# A minibinder against a beta-propeller lactonase family protein

The binder covers a largely nonpolar surface on a beta-propeller fold lactonase family protein from Variovorax sp. 38R, where an exposed strand edge lies among neighbouring strands and loops. All structures and outcomes here are computed predictions, and none comes from an experiment.

Target sequence: MSTVATNDYPRAVAVDPTGRFAYVANLVSRTVSTYAIDPVTGALSPLAVPTVATENAPHSVTVDPSGRFAYVANRGSNTLSAYAIDSHSGALSPLARPAVATGSSPVAIAPAR

Starting binder, 68 residues: MSKELTLNYNGKEYNIKLTSEDEFTIEYEDNGKKKTLRRKLKEGEEAFSSFPPKLRRIIKSLIKLMKA

The two are predicted to dock like this:
Amino acid sequence: MSTVATNDYPRAVAVDPTGRFAYVANLVSRTVSTYAIDPVTGALSPLAVPTVATENAPHSVTVDPSGRFAYVANRGSNTLSAYAIDSHSGALSPLARPAVATGSSPVAIAPAR
Amino acid sequence: MSKELTLNYNGKEYNIKLTSEDEFTIEYEDNGKKKTLRRKLKEGEEAFSSFPPKLRRIIKSLIKLMKA
């Protein structure tokens, strides 16, 4: 039985600097899947909050050298999604204005956590 | 299923492509030159013997994800 065309379609993955977490940009579902990496087998296990949203056509994902931030390039919307990484759990939290170009909008809604 | 996946690992980029049900390629840079490894999934970890062990295990898991 073939897979359904509307499945996630992993396109890019980044591993954090400690080798404990993997973040997968999913082209079709417009999400990042988050995983723990088994240190012995390399097996991927979903984190407690297994996905976070992106914008259109996420095509790349990177983790900064400190392991504190992840960035997703959304080729379909020409935007960058940015997330804070919890150093203990690996969980992604959207930064305050993750899906838009840095803009002139001064109104703070809520700080990214 | 995904046919192509870019892995960013330890500051390096690996392009993994499923070329058939049982075969894949990995394109990467080594000493500034592009390299392509072509292997069959049934070869197990021996298919990746030129890569560090942790990278091999992660790539194996990613191929399973691509096929899912």
């Amino acid at each position: 039985m073939s897979t359904v065309a509307t499945n996630d379609y992993p396109r890019a993955v980044a591993v954090d600097p400690t080798g404990r977490f993997a973040y997968v940009a999913n082209l079709v579902s417009r999400t990042v899947s988050t995983y723990a990496i088994d240190p012995v087998t390399g097996a991927l296990s979903p984190l407690a909050v297994p996905t976070v949203a992106t914008e259109n056509a996420p095509h790349s994902v990177t983790v900064d050298p400190s392991g504190r931030f992840a960035y997703v390039a959304n080729r379909g919307s020409n935007t960058l999604s940015a997330y804070a990484i919890d150093s203990h759990s690996g969980a992604l939290s959207p930064l305050a204005r993750p899906a838009v170009a840095t803009g002139s909008s001064p109104v703070a809604i809520a700080p990214a956590r | 299923m995904s046919k192509e996946l870019t892995l960013n690992y330890n500051g390096k980029e690996y392009n993994i492509k499923l070329t058939s049900e049982d075969e894949f390629t990995i394109e990467y840079e080594d000493n500034g030159k592009k390299k392509t490894l072509r292997r069959k999934l049934k070869e197990g970890e021996e298919a990746f013997s030129s890569f560090p062990p942790k990278l091999r295990r992660i790539i194996k898991s990613l191929i399973k994800l691509m096929k899912a």

The binder's first strand pairs with the target's, with backbone hydrogen bonds from binder T6 to target R11 and V13, and from binder N8 to target V13 and V15. The binder's helix lies alongside, covering target V24, I37 and L44. Every swap is in the binder, and each trial modifies the current lead, initially the starting design.

1. What follows from S2P, Y9F and E21K? Loop residue S2 touches target Y9 and hydrogen-bonds to target P10's backbone, the binder's Y9 rests on target V15, and E21 has no lasting target contact. The variant scores below the current lead. F9 keeps its contact, but P2 loses those of serine, probably in part because proline cannot donate a hydrogen bond.

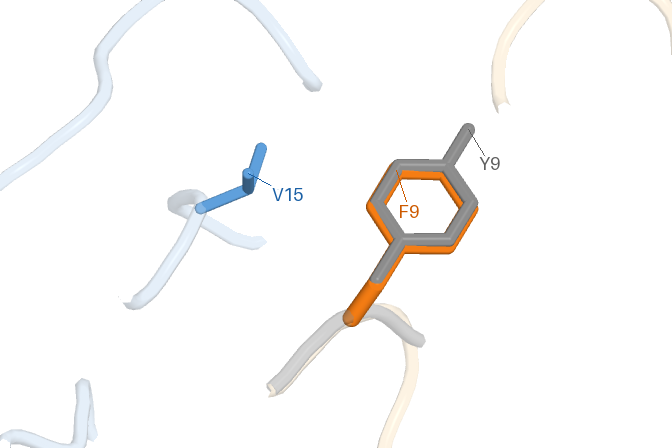
Y9F beside target V15, with the old side chain gray, the new one orange and target residues blue. In every panel, a dashed line is a polar contact in that particular model; only those that persist from model to model count as bonds in the text.

2. How do M1L and L5V fare? Terminal M1 grazes target Y9, while L5, in the first strand, nestles against target P10, R11, A12 and V13. The modelled interaction gets weaker. L1 gains a backbone hydrogen bond to target Y9, but V5 no longer reaches target V13, suggesting that valine is too short here.

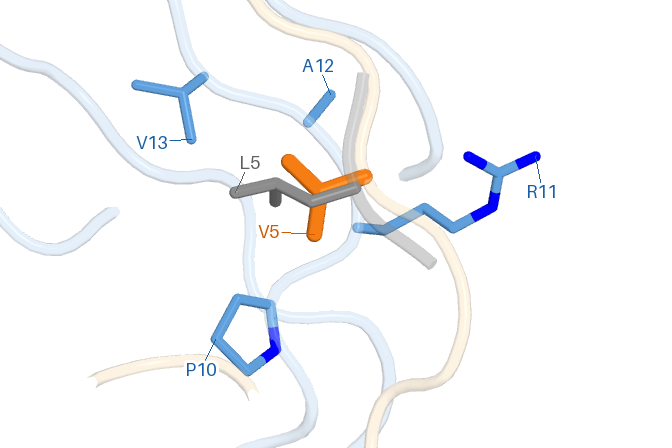
L5V with target P10, R11, A12 and V13.

3. What about L5Q with R57S? L5 covers that same patch, and helix residue R57 touches target T41 and hydrogen-bonds to target V40's backbone. The predicted effect is strongly negative, and the binder cannot be placed reliably. A polar amide on a nonpolar patch and the loss of arginine's reach could each contribute.

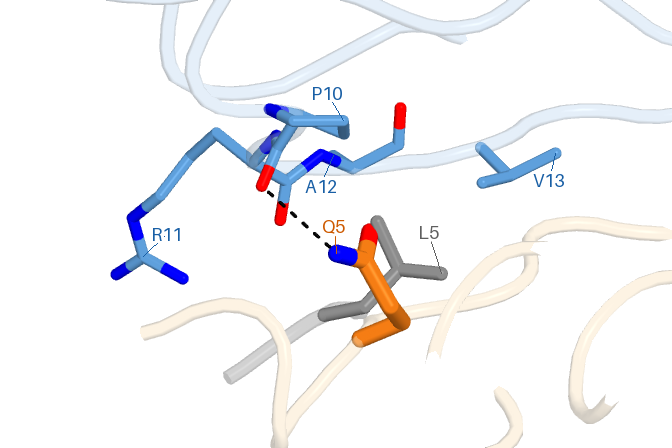
L5Q with target P10, R11, A12 and V13.

4. Do Y9F, N10Q and I58L change anything? Binder Y9 meets target V15, loop residue N10 has no stable target partner, and helix residue I58 meets target I37. The score is essentially level. F9 holds its contact, while L58 only brushes target V15, I37 and L44. Binder E4 and L65 gain contacts with target R11 and Y35, and binder K54 loses its hydrogen bond to target G19, so gains and losses may cancel.

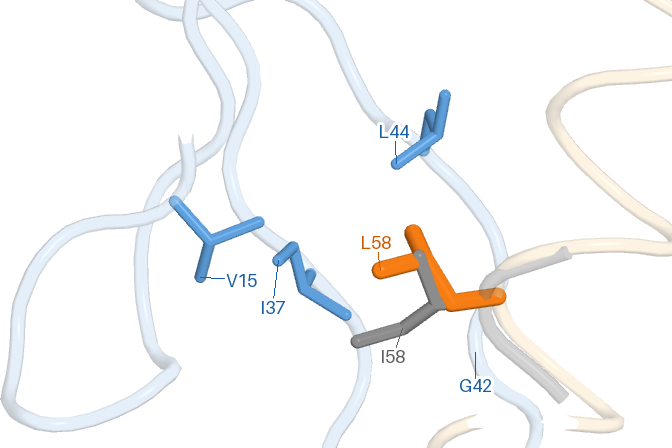
I58L with target V15, I37, G42 and L44.

5. What happens with L7Q and K54R? Strand residue L7 lies against target V13, and helix residue K54 touches target G19 and hydrogen-bonds to its backbone. The variant is far inferior by the score, with no dependable bound arrangement. Since K54R preserves the charge, polar glutamine against a valine is the likelier cause, though the swaps are not separated.

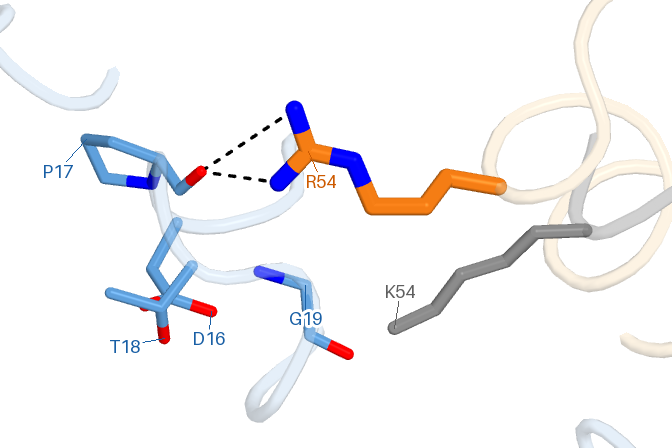
K54R with target D16, P17, T18 and G19.

6. What do L5W and L62V do? L5 spans target P10 to V13, and L62 meets V13 from the helix. The predicted effect is negative. W5 reaches target V24 and hydrogen-bonds to target P10's backbone, and V62 still touches target V13. However, the binder moves, gaining strand contacts with target V15, D16 and T62 while K54 and R57 lose their hydrogen bonds to the target. The bulky indole may be forcing that shift.

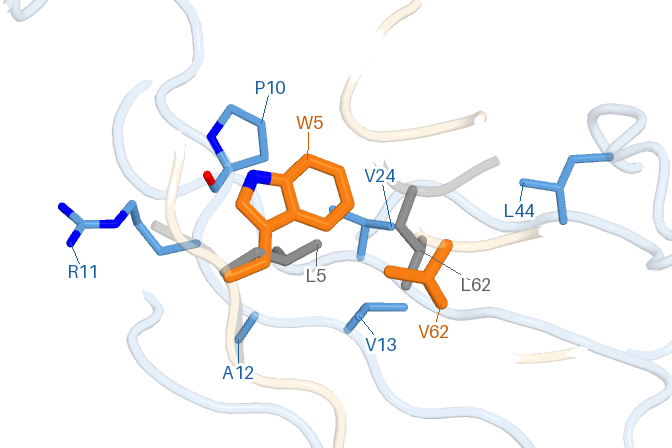
L5W and L62V with target P10, R11, A12, V13, V24 and L44.

7. Where do M1S and K3D lead? In the binder's opening loop, M1 skims target Y9 and K3 has no persistent target contact. The modelled interaction gets stronger, and this variant becomes the current lead. S1 makes a backbone hydrogen bond to target N7, D3 hydrogen-bonds to target Y9, and binder E4 forms a salt bridge with target R11. Replacing lysine with an acid plausibly suits the nearby arginine, although either swap may contribute.

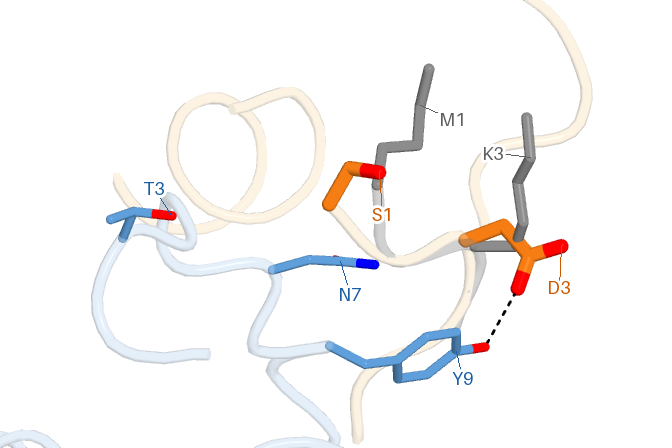
M1S and K3D with target T3, N7 and Y9.

8. How do S2I and K54N compare? S2 touches target Y9 and P10, and both S2 and K54 hydrogen-bond to the target's backbone, at P10 and G19 respectively. The pair scores below the current lead. I2 keeps the nonpolar contacts, N54 merely grazes target P39, and both hydrogen bonds vanish. Binder D3 and E4 also lose their partners, which suggests that isoleucine unsettles the opening loop despite small packing gains elsewhere.

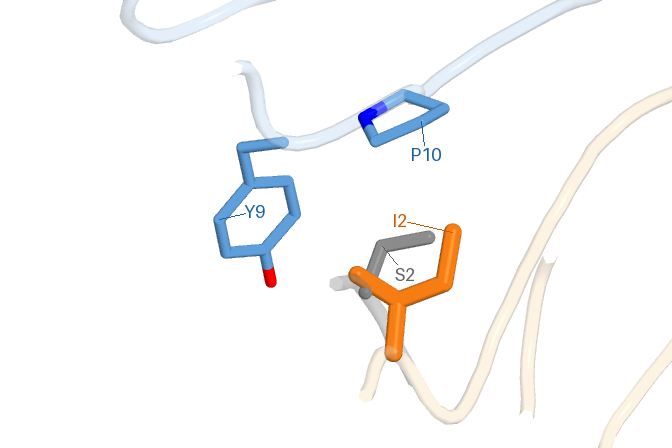
S2I with target Y9 and P10.

9. What comes of N8T, E21K and I63M? Besides pairing strands, N8 touches target A14 and hydrogen-bonds to target V61's backbone; loop residue E21 and helix residue I63 do not engage the target. The predicted effect is neutral. T8 drops the A14 and V61 contacts but preserves the strand pairing, which is apparently the more important job.

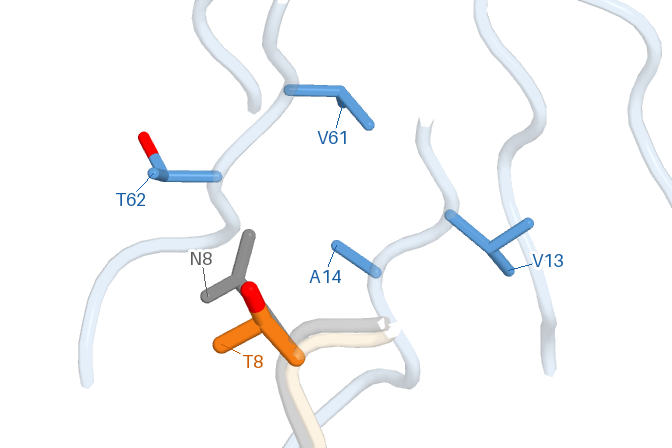
N8T with target V13, A14, V61 and T62.

10. How is the design affected by L5F and R57G? L5 now contacts target P10, R11 and V13, while R57 holds target V40 and T41. The modelled interaction gets much weaker. F5 loses target P10, and G57 only skims target T41 and G42. Binder K54 and I58 find new contacts, but S2, D3 and E4 each lose one. The ring may fit poorly, and glycine both removes a side-chain hydrogen bond and tends to destabilize helices.

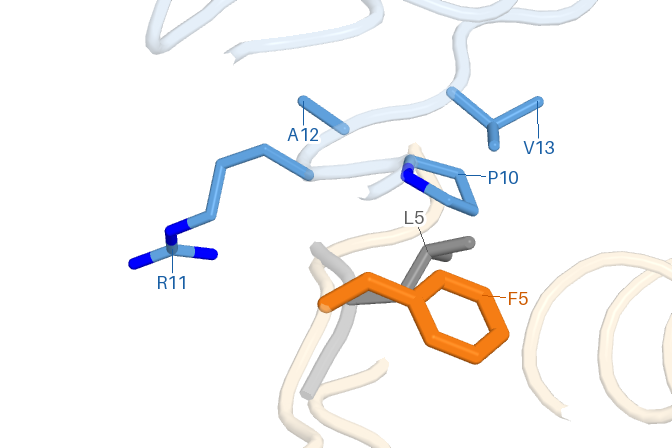
L5F with target P10, R11, A12 and V13.

11. What is the effect of N10Q, N15D and K42S? Binder N10 and K42 sit in loops and N15 in the second strand, none in regular contact with the target. The variant is superior by the score and becomes the current lead. The new residues make no lasting target contacts either, so the interface does not explain the gain.

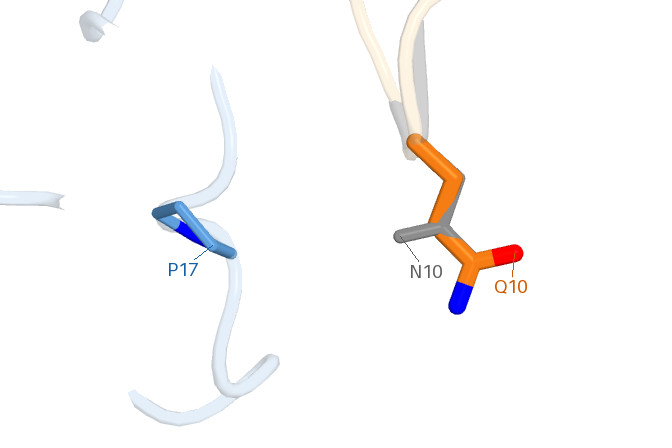
N10Q near target P17.

12. How does Y9F do alongside K54Q? Binder Y9 rests on target V15, and in the current lead K54 only brushes target T18 and G19. The score hardly moves. F9 retains V15 and Q54 grazes G19, suggesting that neither the tyrosine hydroxyl nor the lysine charge matters much here.

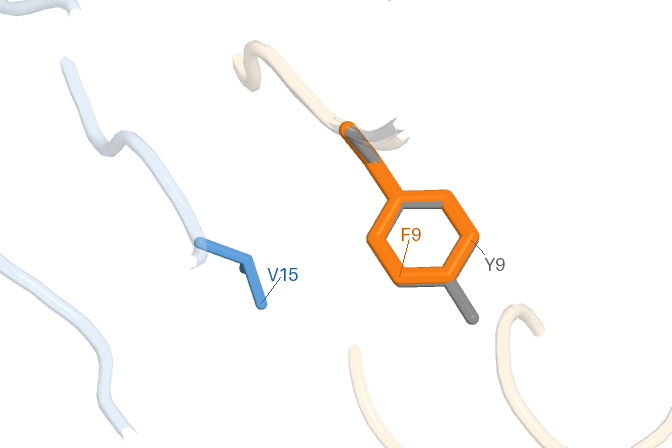
Y9F with target V15.

13. And Y9F alongside A68Q? Binder Y9 again starts against target V15, while terminal A68 has no regular target partner. The two designs score about equally. F9 keeps the contact and Q68 adds none, consistent with either aromatic ring being enough to cover the valine.

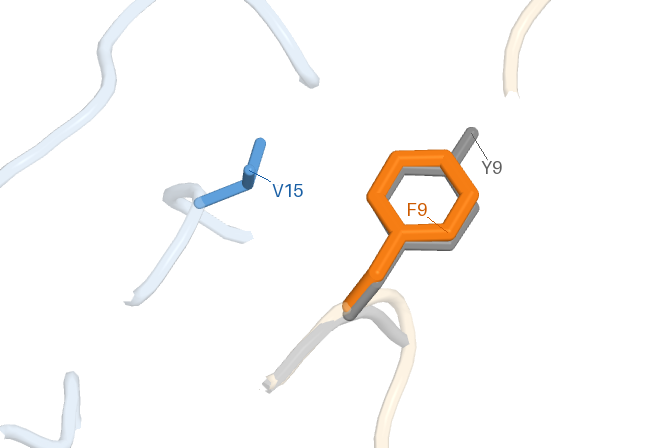
Y9F beside target V15.

14. What results from L7Q, R57Y and I58E? L7 meets target V13, R57 holds target V40 and T41, and I58 meets target I37. The variant scores far below the current lead and yields no trustworthy complex. Two nonpolar contacts receive polar or charged groups just as the arginine is removed, so any of the swaps could be responsible.

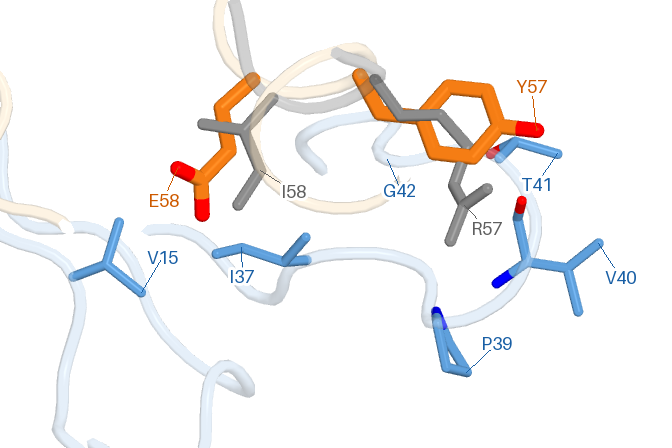
R57Y and I58E, laid onto the earlier design's pose, with target V15, I37, P39, V40, T41 and G42.

15. What do S2I, D3E and R57H bring? S2, D3 and R57 hydrogen-bond to target P10, Y9 and V40 respectively. The predicted effect is strongly negative. I2 touches only target P10, E3 disengages, and binder E4 loses its salt bridge. H57 hydrogen-bonds to target T41's backbone instead of V40's, and binder L65 leaves target P10. Disturbing the opening loop and the helix together probably accounts for the drop.

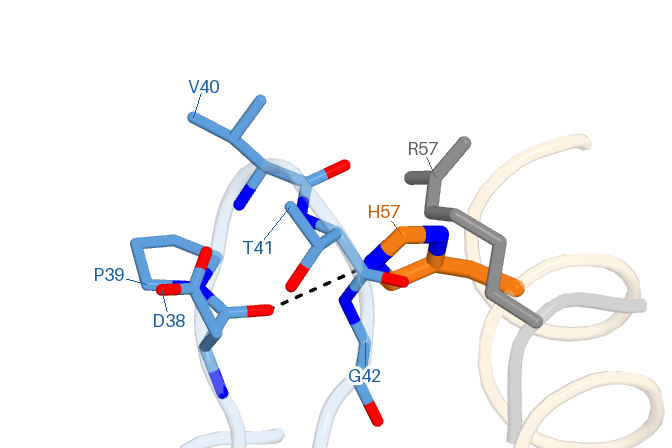
R57H with target D38, P39, V40, T41 and G42.

16. Do D30L and K34T matter? D30 and K34 lie in the binder's third and fourth strands, away from the target. The modelled interaction is about as strong as before. Neither replacement engages the target, which likely explains the indifference.

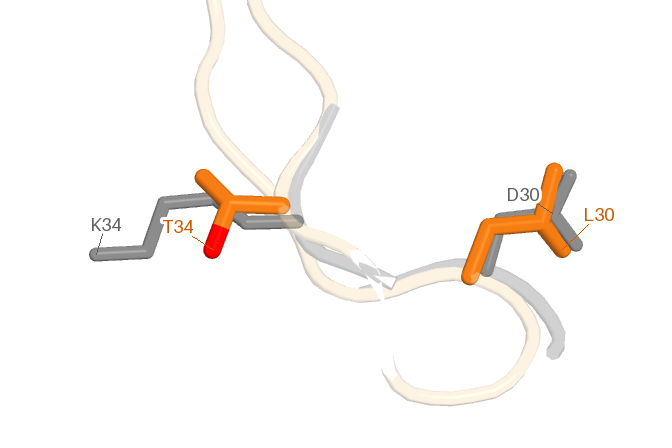
D30L and K34T, with no target residue close enough to draw.

17. What follows from L5V with L7H? Both leucines touch target V13, and L5 also covers target P10 and R11. The result is far inferior by the score, and the binder's placement becomes uncertain. Shortening one leucine and making the other polar probably undermines the nonpolar cover over V13.

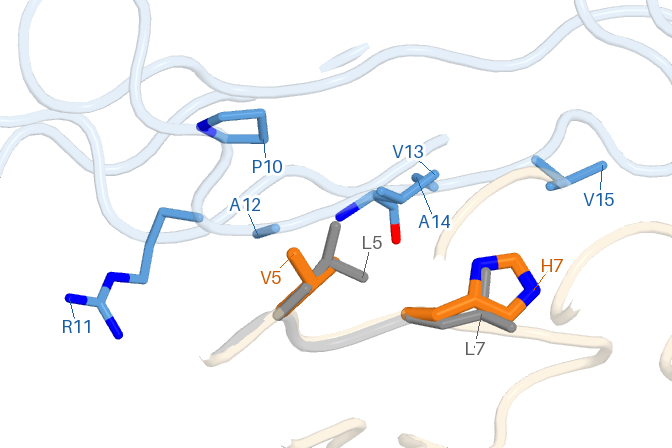
L5V and L7H with target residues P10 through V15.

18. How do L5N, Y9H and L62M fare? L5 covers target P10, R11 and V13, binder Y9 meets target V15, and L62 meets target V13. The modelled interaction gets far weaker, leaving no reliable binding geometry. Methionine stays nonpolar, so the polar replacements in the strand are the more plausible causes.

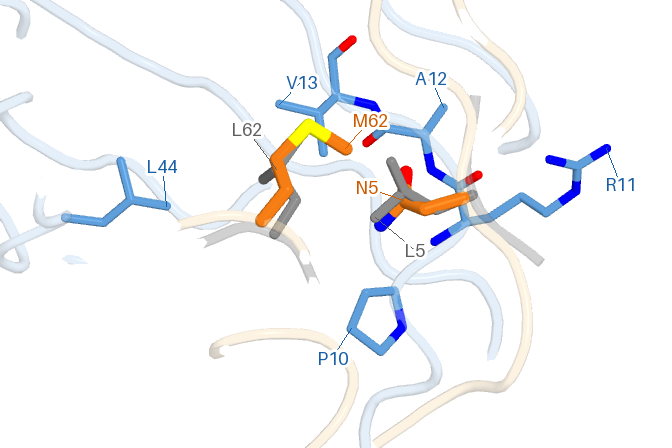
L5N and L62M with target P10, R11, A12, V13 and L44.

19. What happens with S1H, I26V and L62A? S1 lightly touches target N7, Y9 and P10, third-strand I26 has no target partner, and L62 meets target V13. The predicted effect is negligible. H1 remains peripheral and A62 loses its contact, while binder L65 gains target Y35 and L44, perhaps compensating for the smaller neighbour.

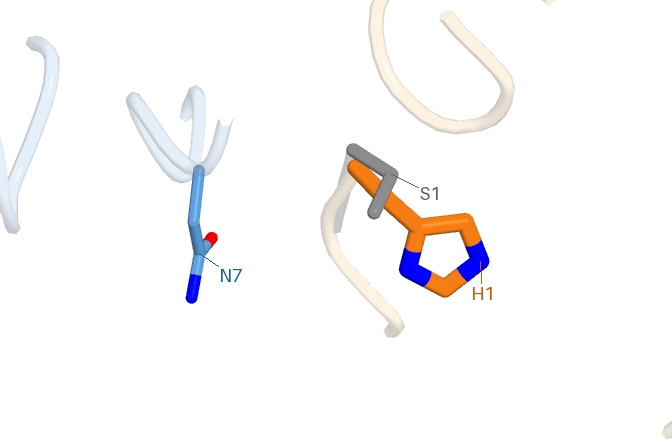
S1H near target N7.

The best design overall is the one from trial 11, which carries M1S, K3D, N10Q, N15D and K42S. It scores far above the start, and its interface is predicted with confidence.

Final sequence: SSDELTLNYQGKEYDIKLTSEDEFTIEYEDNGKKKTLRRKLSEGEEAFSSFPPKLRRIIKSLIKLMKA

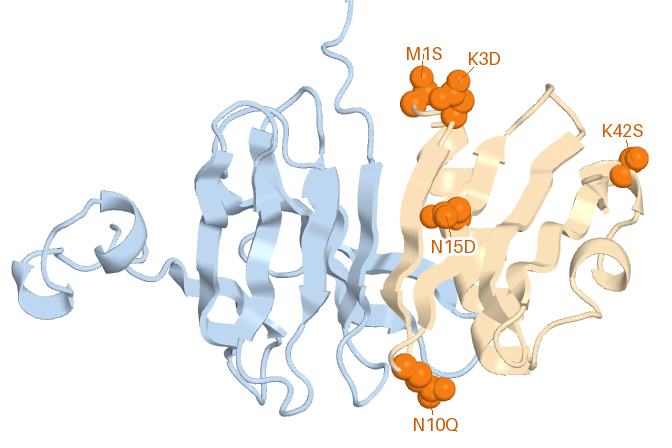
The final complex, with the target pale blue, the binder pale orange and side chains that differ from the start as orange spheres.

The predictions favor a binder that pairs its backbone with the target's strand edge through positions 6 and 8, and covers target P10 and V13 with leucines at 5 and 7. Position 9 suits tyrosine or phenylalanine against target V15. In the opening loop, they favor serine at 2 for target P10, aspartate at 3 for target Y9 and glutamate at 4 for target R11.

On the helix, the favored design uses R57 and S61 to hydrogen-bond to the target's backbone at V40 and G42, with nonpolar I58 and L65 covering target I37, P10 and V24. Binder positions 1, 8, 54 and 62 appear more forgiving.

The predictions argue against polar residues at 5 or 7, shorter or aromatic residues at 5, and replacing S2 or R57. Because every trial combines swaps, these preferences are inferred from recurring patterns.